# Shaping a minibinder for deoxyribose-phosphate aldolase

The target is deoxyribose-phosphate aldolase from Amniota; the sequence may cover only one domain. Its site combines an exposed strand edge with a largely hydrophobic surface.

Target sequence: MGCIISIKQAAWLLKAVTFIDLTTLSGDDTFSNIQRLCYKAKYPIREDLLKALNMHDKGITTAAVCVYPARVCDAVKALKAAGCSIPVASVATGFPAGQTHLKTRLEEIRLAVEDGATEIDVVINRTLVLTGQWEGRTGKKGLPHLKISTPC

Starting binder: ERIIEEFKFSDGIRMIVLEDKDGNYTLKATHGDKPATAEIDSPEFLPYAAKIFVLIFKAIYGIKPDFQ

The two are predicted to dock like this:
Amino acid sequence: MGCIISIKQAAWLLKAVTFIDLTTLSGDDTFSNIQRLCYKAKYPIREDLLKALNMHDKGITTAAVCVYPARVCDAVKALKAAGCSIPVASVATGFPAGQTHLKTRLEEIRLAVEDGATEIDVVINRTLVLTGQWEGRTGKKGLPHLKISTPC
Amino acid sequence: ERIIEEFKFSDGIRMIVLEDKDGNYTLKATHGDKPATAEIDSPEFLPYAAKIFVLIFKAIYGIKPDFQ
């Protein structure tokens, strides 16, 4: 970058980071990748920038980490080992209809919560399944989401 | 925030629909002391989201589906 960022611009960027769910949804995720994700969620901004803004002791993190259900336990372990309480979200796809049985998809969610997820990010593919429409929604590139949270 | 609607289900689940000042919707469900909330990024899907939310709420807390 060849530009100087103003303190006001930097404060807005810091605020935006606190709303992010830091996500990996790779079929080949490993514990190491999850651990790196969790460390990045705990330390999302370089310390020199935080010090310049007098914010380095404020404990700024992302809002959550988001992983596939099978990786929830890894994320919980990594965050616990890092000494932080950042929430773990698990993604749930194929709702309301999919290529797997509804009971199986619901049991996968139950197990993710049992493993420590406190948020479930439900991706709704209604348009492709129910109406046969080939084009996604409006100008957005993503599918509709329903974010479900349980306390602690 | 204001309550738009309240639902009571025969299995003891209660759900309220809340609207904030900006027109965003939140769903809050309880069964006894067991709570959950849901936020929707696409309000045109609210009826489907509510159905999905109740199904997932039941799964999380081990509540049997209506067909039993």

All structures and binding outcomes here are computer predictions, not measurements.

Initially, binder strand 4 and the following loop pair with target H145, K147 and S149, while binder helix 1 covers the neighboring surface. Each candidate mutates the template, the best binder so far, and its mutations carry forward only if predicted binding is stronger.

## The paired strand and the helix face

What do E39Q and I40Y in strand 4 do alongside I56Y in the helix?

Result: Predicted binding is much weaker. Q39 keeps the backbone hydrogen bond to target K147, and Y40 gains contacts, but Y56 exchanges target F95 for L106. Binder D41 loses its backbone pairing with target H145, suggesting that the added bulk disturbs the fit.

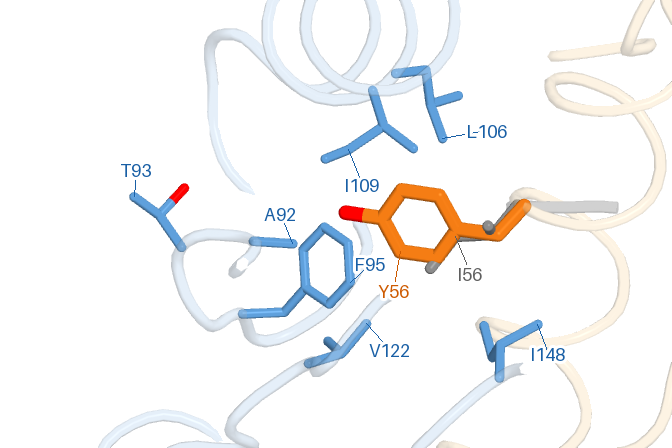
I56Y near target F95, L106 and I148, with the old side chain gray, the new one orange and target residues blue. Dashes in these pictures mark polar contacts in a single prediction; the discussion ignores those that don't recur across predictions.

How does A38R in strand 4 fare?

Result: It is expected to reduce affinity sharply. Alanine nestles against target L146 and I148, whereas the mutant cannot be placed reliably. A long, charged side chain probably does not fit this tight, nonpolar spot.

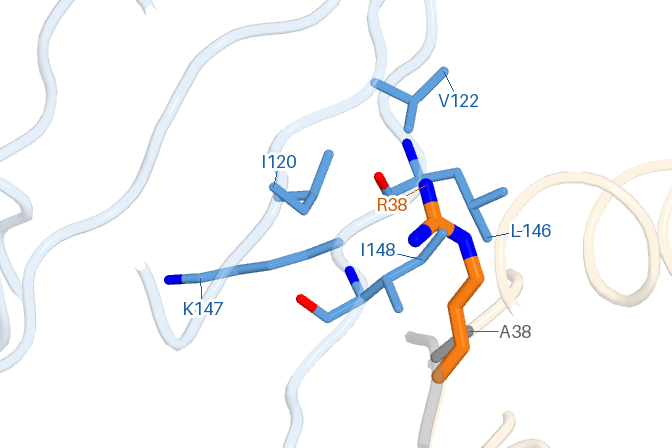
A38R laid onto the template's pose, near target L146 and I148.

What follows from the loop mutation S42A with F53H and L55S in the helix?

Result: Predicted binding is weaker. H53 still meets target I148 and S55 touches target L106, while A42 loses a marginal contact with target P144. A more polar helix face may suit these hydrocarbon side chains less well.

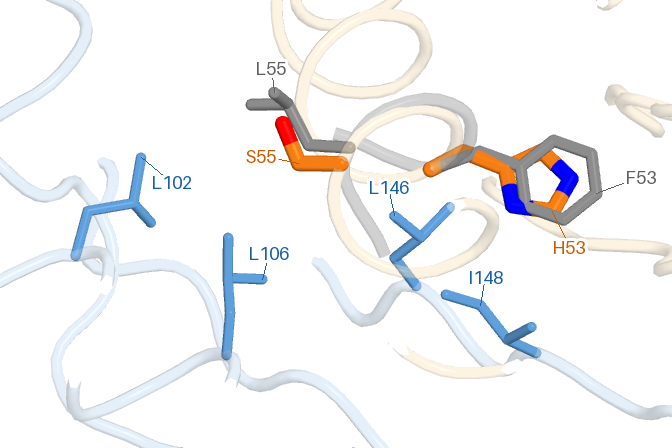
F53H and L55S with target L102, L106, L146 and I148.

What if strand mutation P35Y joins F53Y and I60P in the helix?

Result: A large drop in affinity is expected. The original residues touch target P151, I148 and V113/T150, respectively; the candidate has no dependable bound arrangement. Proline may disrupt the helix, though its effect is not isolated.

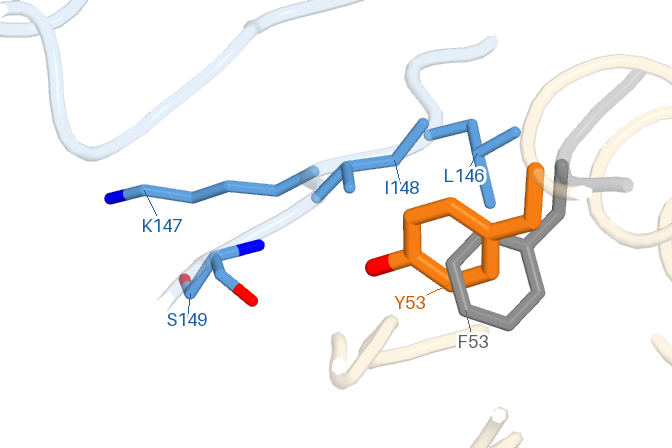
F53Y laid onto the template's pose, beside target L146 and I148.

How does the binder respond to F45L in the loop plus A49T and I56N in the helix?

Result: Predicted binding is far weaker, and the binder's placement becomes uncertain. In the template, F45 meets target R126 and P144, A49 meets target L146, and I56 lies among target F95, I109, V122 and I148. Burying polar asparagine there is probably costly.

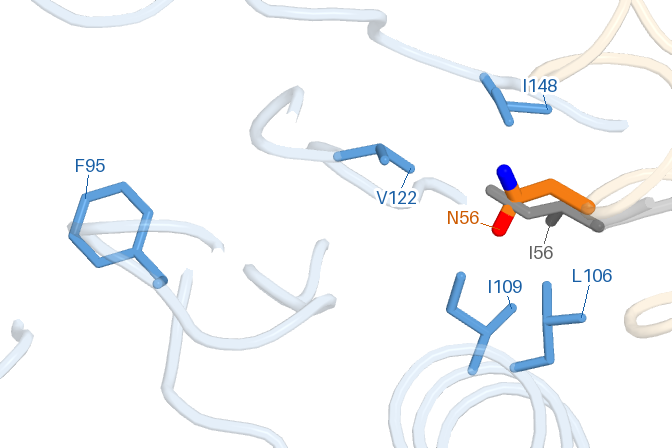
I56N among target F95, I109, V122 and I148.

What does F53S do alone?

Result: Expected affinity falls steeply. Phenylalanine rests against target I148, which serine only grazes. The binder shifts, and its A38 and I56 lose target L146 and F95, respectively. The ring appears to brace the surrounding interface.

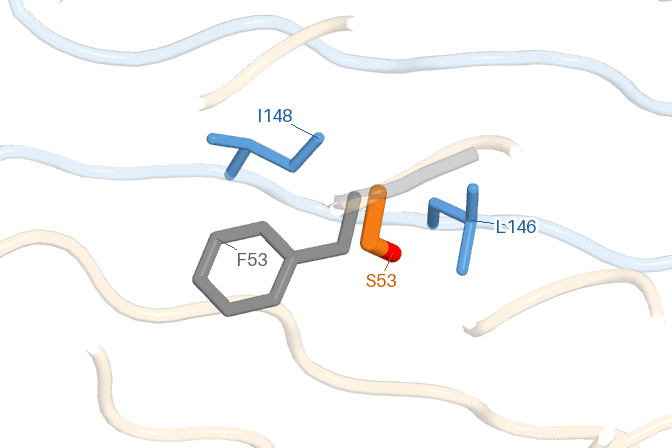
F53S beside target L146 and I148.

## The sheet, the loop and the middle of the helix

What comes of L27M in strand 3, P35V in strand 4 and S42D in the loop?

Result: Predicted binding is stronger, and this candidate becomes the template. M27 gains a faint contact with target L146, V35 sits more loosely against target P151 than proline does, and D42 brushes target K141 and P144. These small changes do not explain the gain or single out a mutation.

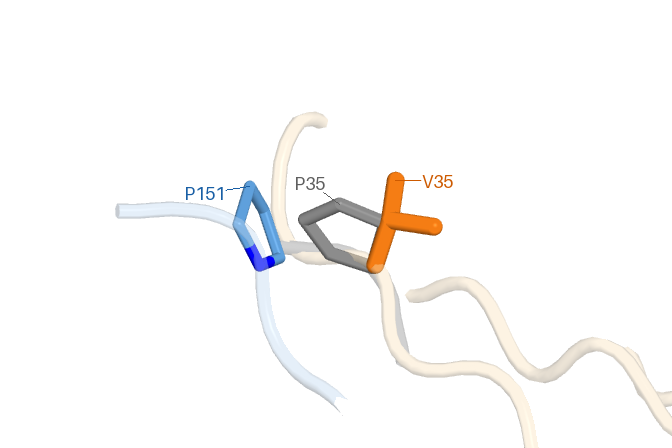
P35V next to target P151.

How does I52F, midway along the helix, compare?

Result: It is expected to reduce affinity. Isoleucine contacts target F95, I124 and L146; phenylalanine instead reaches target L102, R105 and V122. The ring may be too large for the original niche.

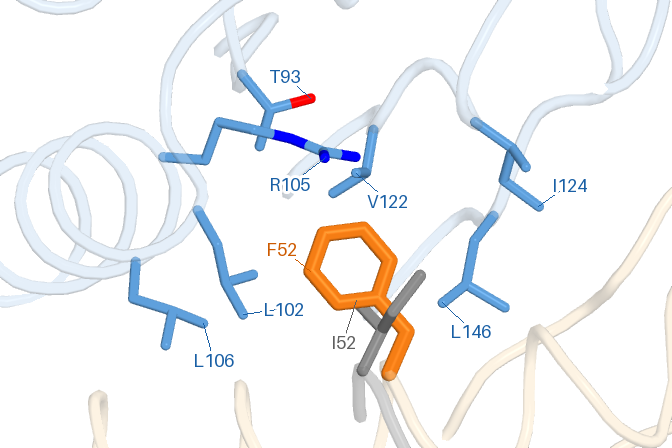
I52F with target L102, R105, V122, I124 and L146.

What happens with D41N in the loop and A49I and F53V in the helix?

Result: Predicted binding is much weaker. N41 keeps a hydrogen bond to target H145 but loses the backbone pairing. I49 still touches target L146, while V53 leaves target I148 and binder F45 loses target R126 and P144. Both pairing and hydrophobic cover seem to suffer.

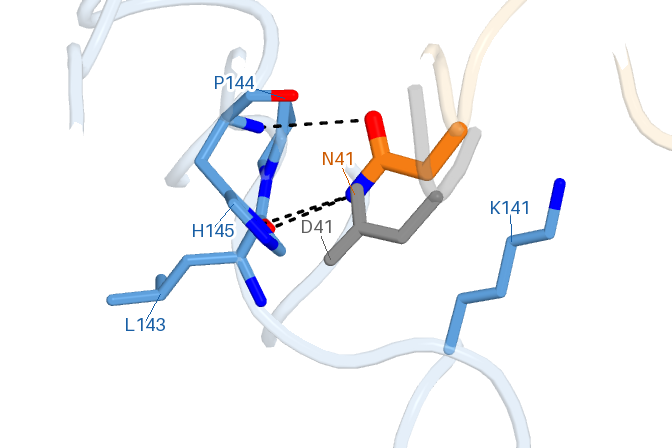
D41N near target P144 and H145.

What is the effect of I52L in the helix?

Result: It is expected to enhance affinity and joins the template. Leucine retains target F95 and L146 but gives up target I124. Binder L55 and I56 now engage target L106, with I56 leaving target F95. Different branching at the same size may let the helix settle better.

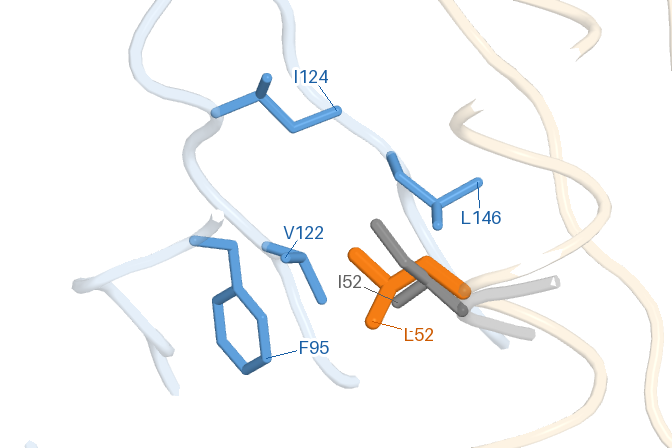
I52L among target F95, V122, I124 and L146.

What does A36Q bring to strand 4?

Result: Predicted binding is weaker. Alanine only skims the target strand, whereas glutamine lies against target I148 and hydrogen-bonds to target T150. Binder I60, however, loses target I109 and T150, so the new bonding may come at the expense of more valuable packing.

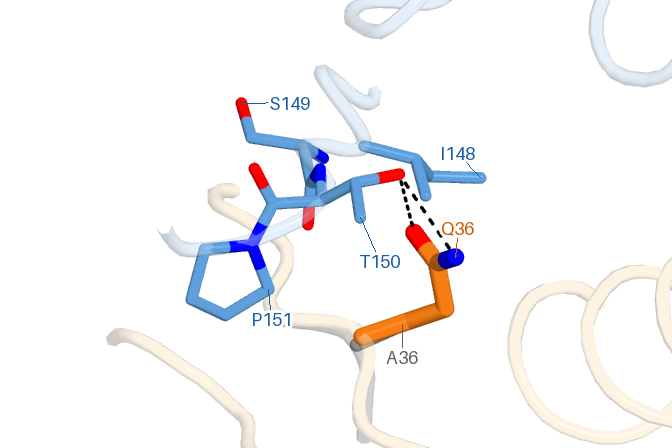
A36Q along target I148, S149, T150 and P151.

Does I3L in strand 1 change anything?

Result: Expected affinity is about the same, so the template stays. Neither side chain makes lasting contact with the target.

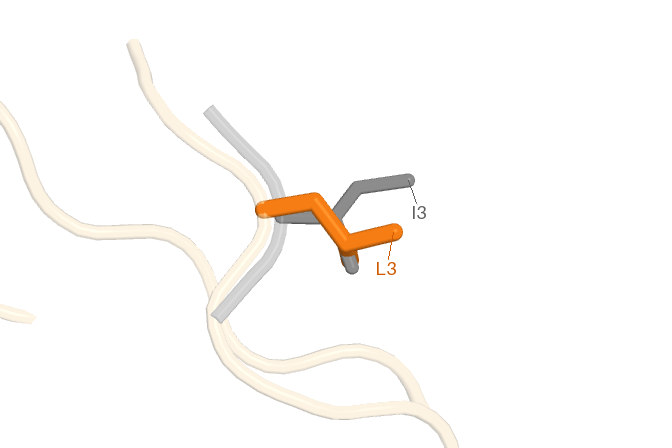
I3L, with no target residue close enough to be drawn.

## The loop and its neighbors

How does K28V in strand 3 combine with E44D and F45Y in the loop?

Result: Predicted binding is far weaker. Position 28 stays off the interface, and D44 loses a light touch on target R137. In this template, F45 contacts target I124, R126, V129, L130 and P144; tyrosine keeps only I124 and P144. The template's salt bridge from binder D42 to target R126 also disappears. The added hydroxyl may fit poorly in this mostly nonpolar patch.

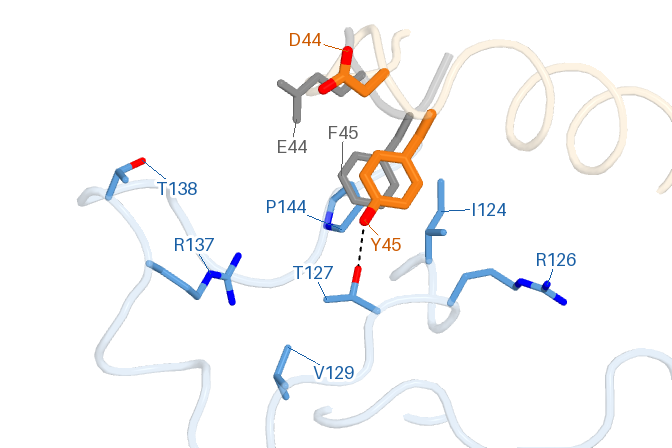
F45Y and E44D near target I124, R126, R137 and P144.

What about I40L in strand 4?

Result: Predicted binding is essentially unchanged, and I40 is retained. Both residues lean on target L146, suggesting that either branching pattern fits.

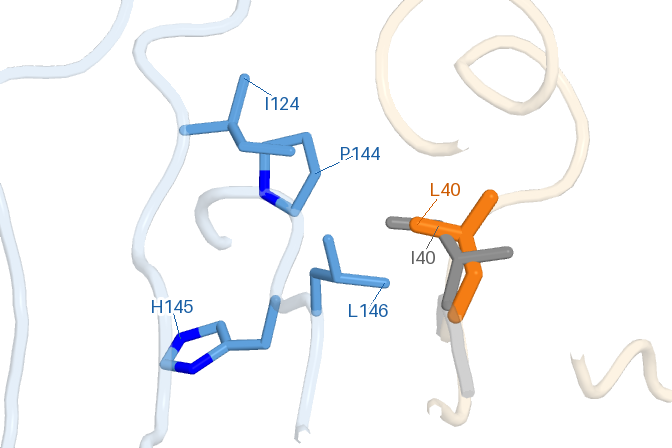
I40L beside target I124, H145 and L146.

What do K8N in strand 1, F45Y in the loop and L55D in the helix do together?

Result: They are expected to reduce affinity greatly. Position 8 makes no stable target contact. Y45 retains only target P144, and binder D42 again loses its salt bridge. D55 still meets target L106, but placing a charge against leucine is probably unfavorable.

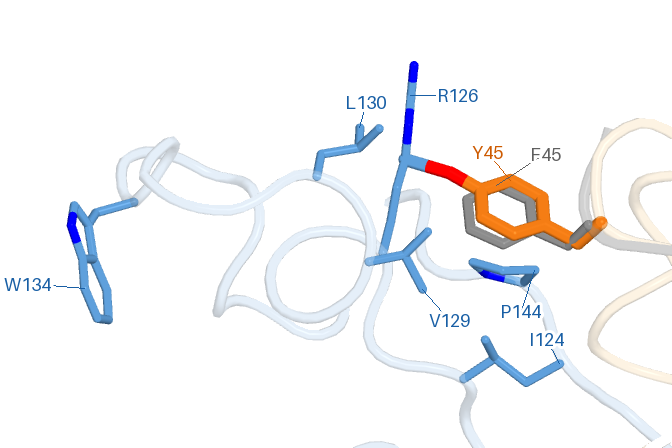
F45Y with target I124, R126, V129, L130 and P144.

Where do T37N in strand 4, E44V in the loop and Y48I in the helix lead?

Result: Predicted binding is weaker. N37 preserves the backbone bond to target S149, and V44 trades a glancing contact with target R137 for one with W134. Y48 spans target P96, I124 and V129, while isoleucine reaches only P96, so the ring's breadth may matter.

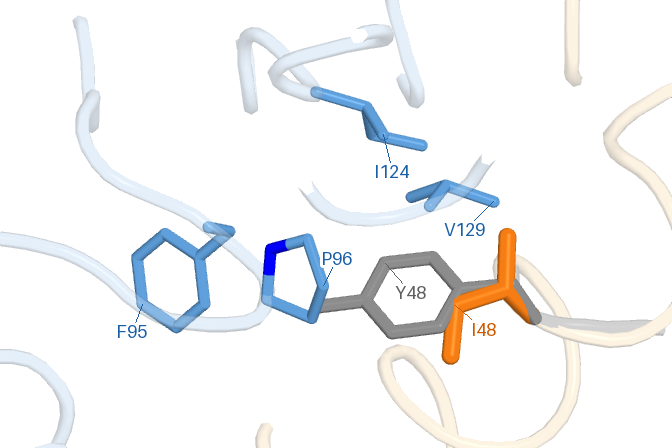
Y48I near target P96, I124 and V129.

How do I40E, F45L and A49L, spanning strand, loop and helix, perform?

Result: Expected affinity is much lower. E40 and L49 both lose target L146, with L49 meeting target I124 instead, and L45 keeps only target V129. Binder D41 loses its hydrogen bonding to target H145. Added charge and altered side-chain shapes may together unseat the loop.

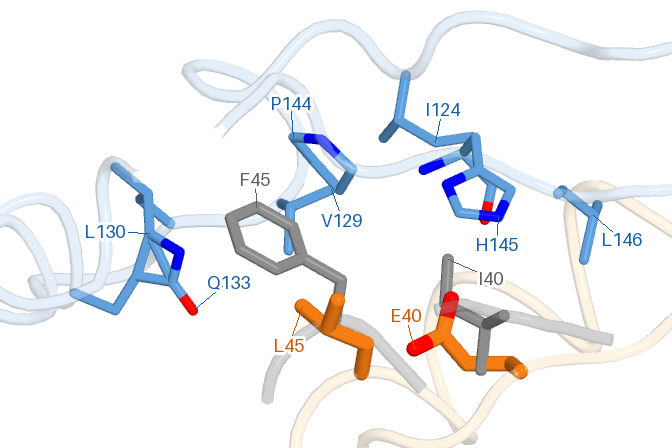
F45L and I40E with target I124, V129, H145 and L146.

## The whole interface

The best design carries L27M, P35V, S42D and I52L, and its predicted binding is much stronger than the starting binder's.

Final binder: ERIIEEFKFSDGIRMIVLEDKDGNYTMKATHGDKVATAEIDDPEFLPYAAKLFVLIFKAIYGIKPDFQ

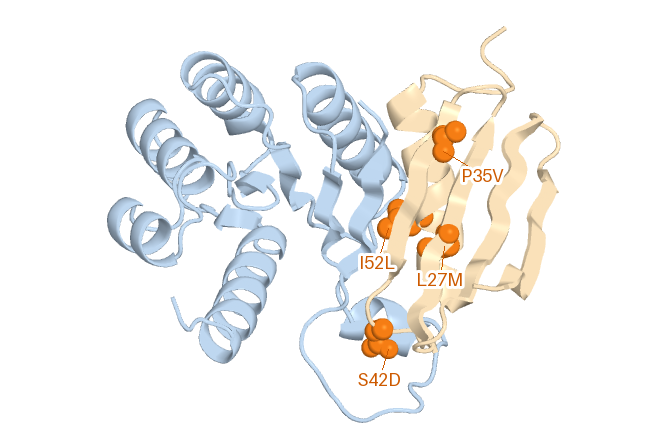
The final complex, with the target pale blue, the binder pale orange and side chains that differ from the start as orange spheres.

The predictions favor a binder whose backbone at T37, E39 and D41 pairs with target S149, K147 and H145. Alongside this pairing, they favor small residues at binder positions 36 and 38, and isoleucine or leucine at 40 against target L146.

In the loop, the favored design places phenylalanine at 45 over target I124, V129 and L130. Its D42 forms a salt bridge with target R126, although that mutation is never tested alone.

On the helix, the predictions favor aromatic Y48 and F53, and leucine over isoleucine or phenylalanine at 52. Small A49 and A59 and aliphatic L55, I56 and I60 complete the hydrophobic face, though their support comes only from contacts or combined mutations.

The changes to avoid, by these predictions, are polar or charged replacements on that face, tyrosine at 45, long side chains at 36 or 38, and new contacts that cost existing strand pairing.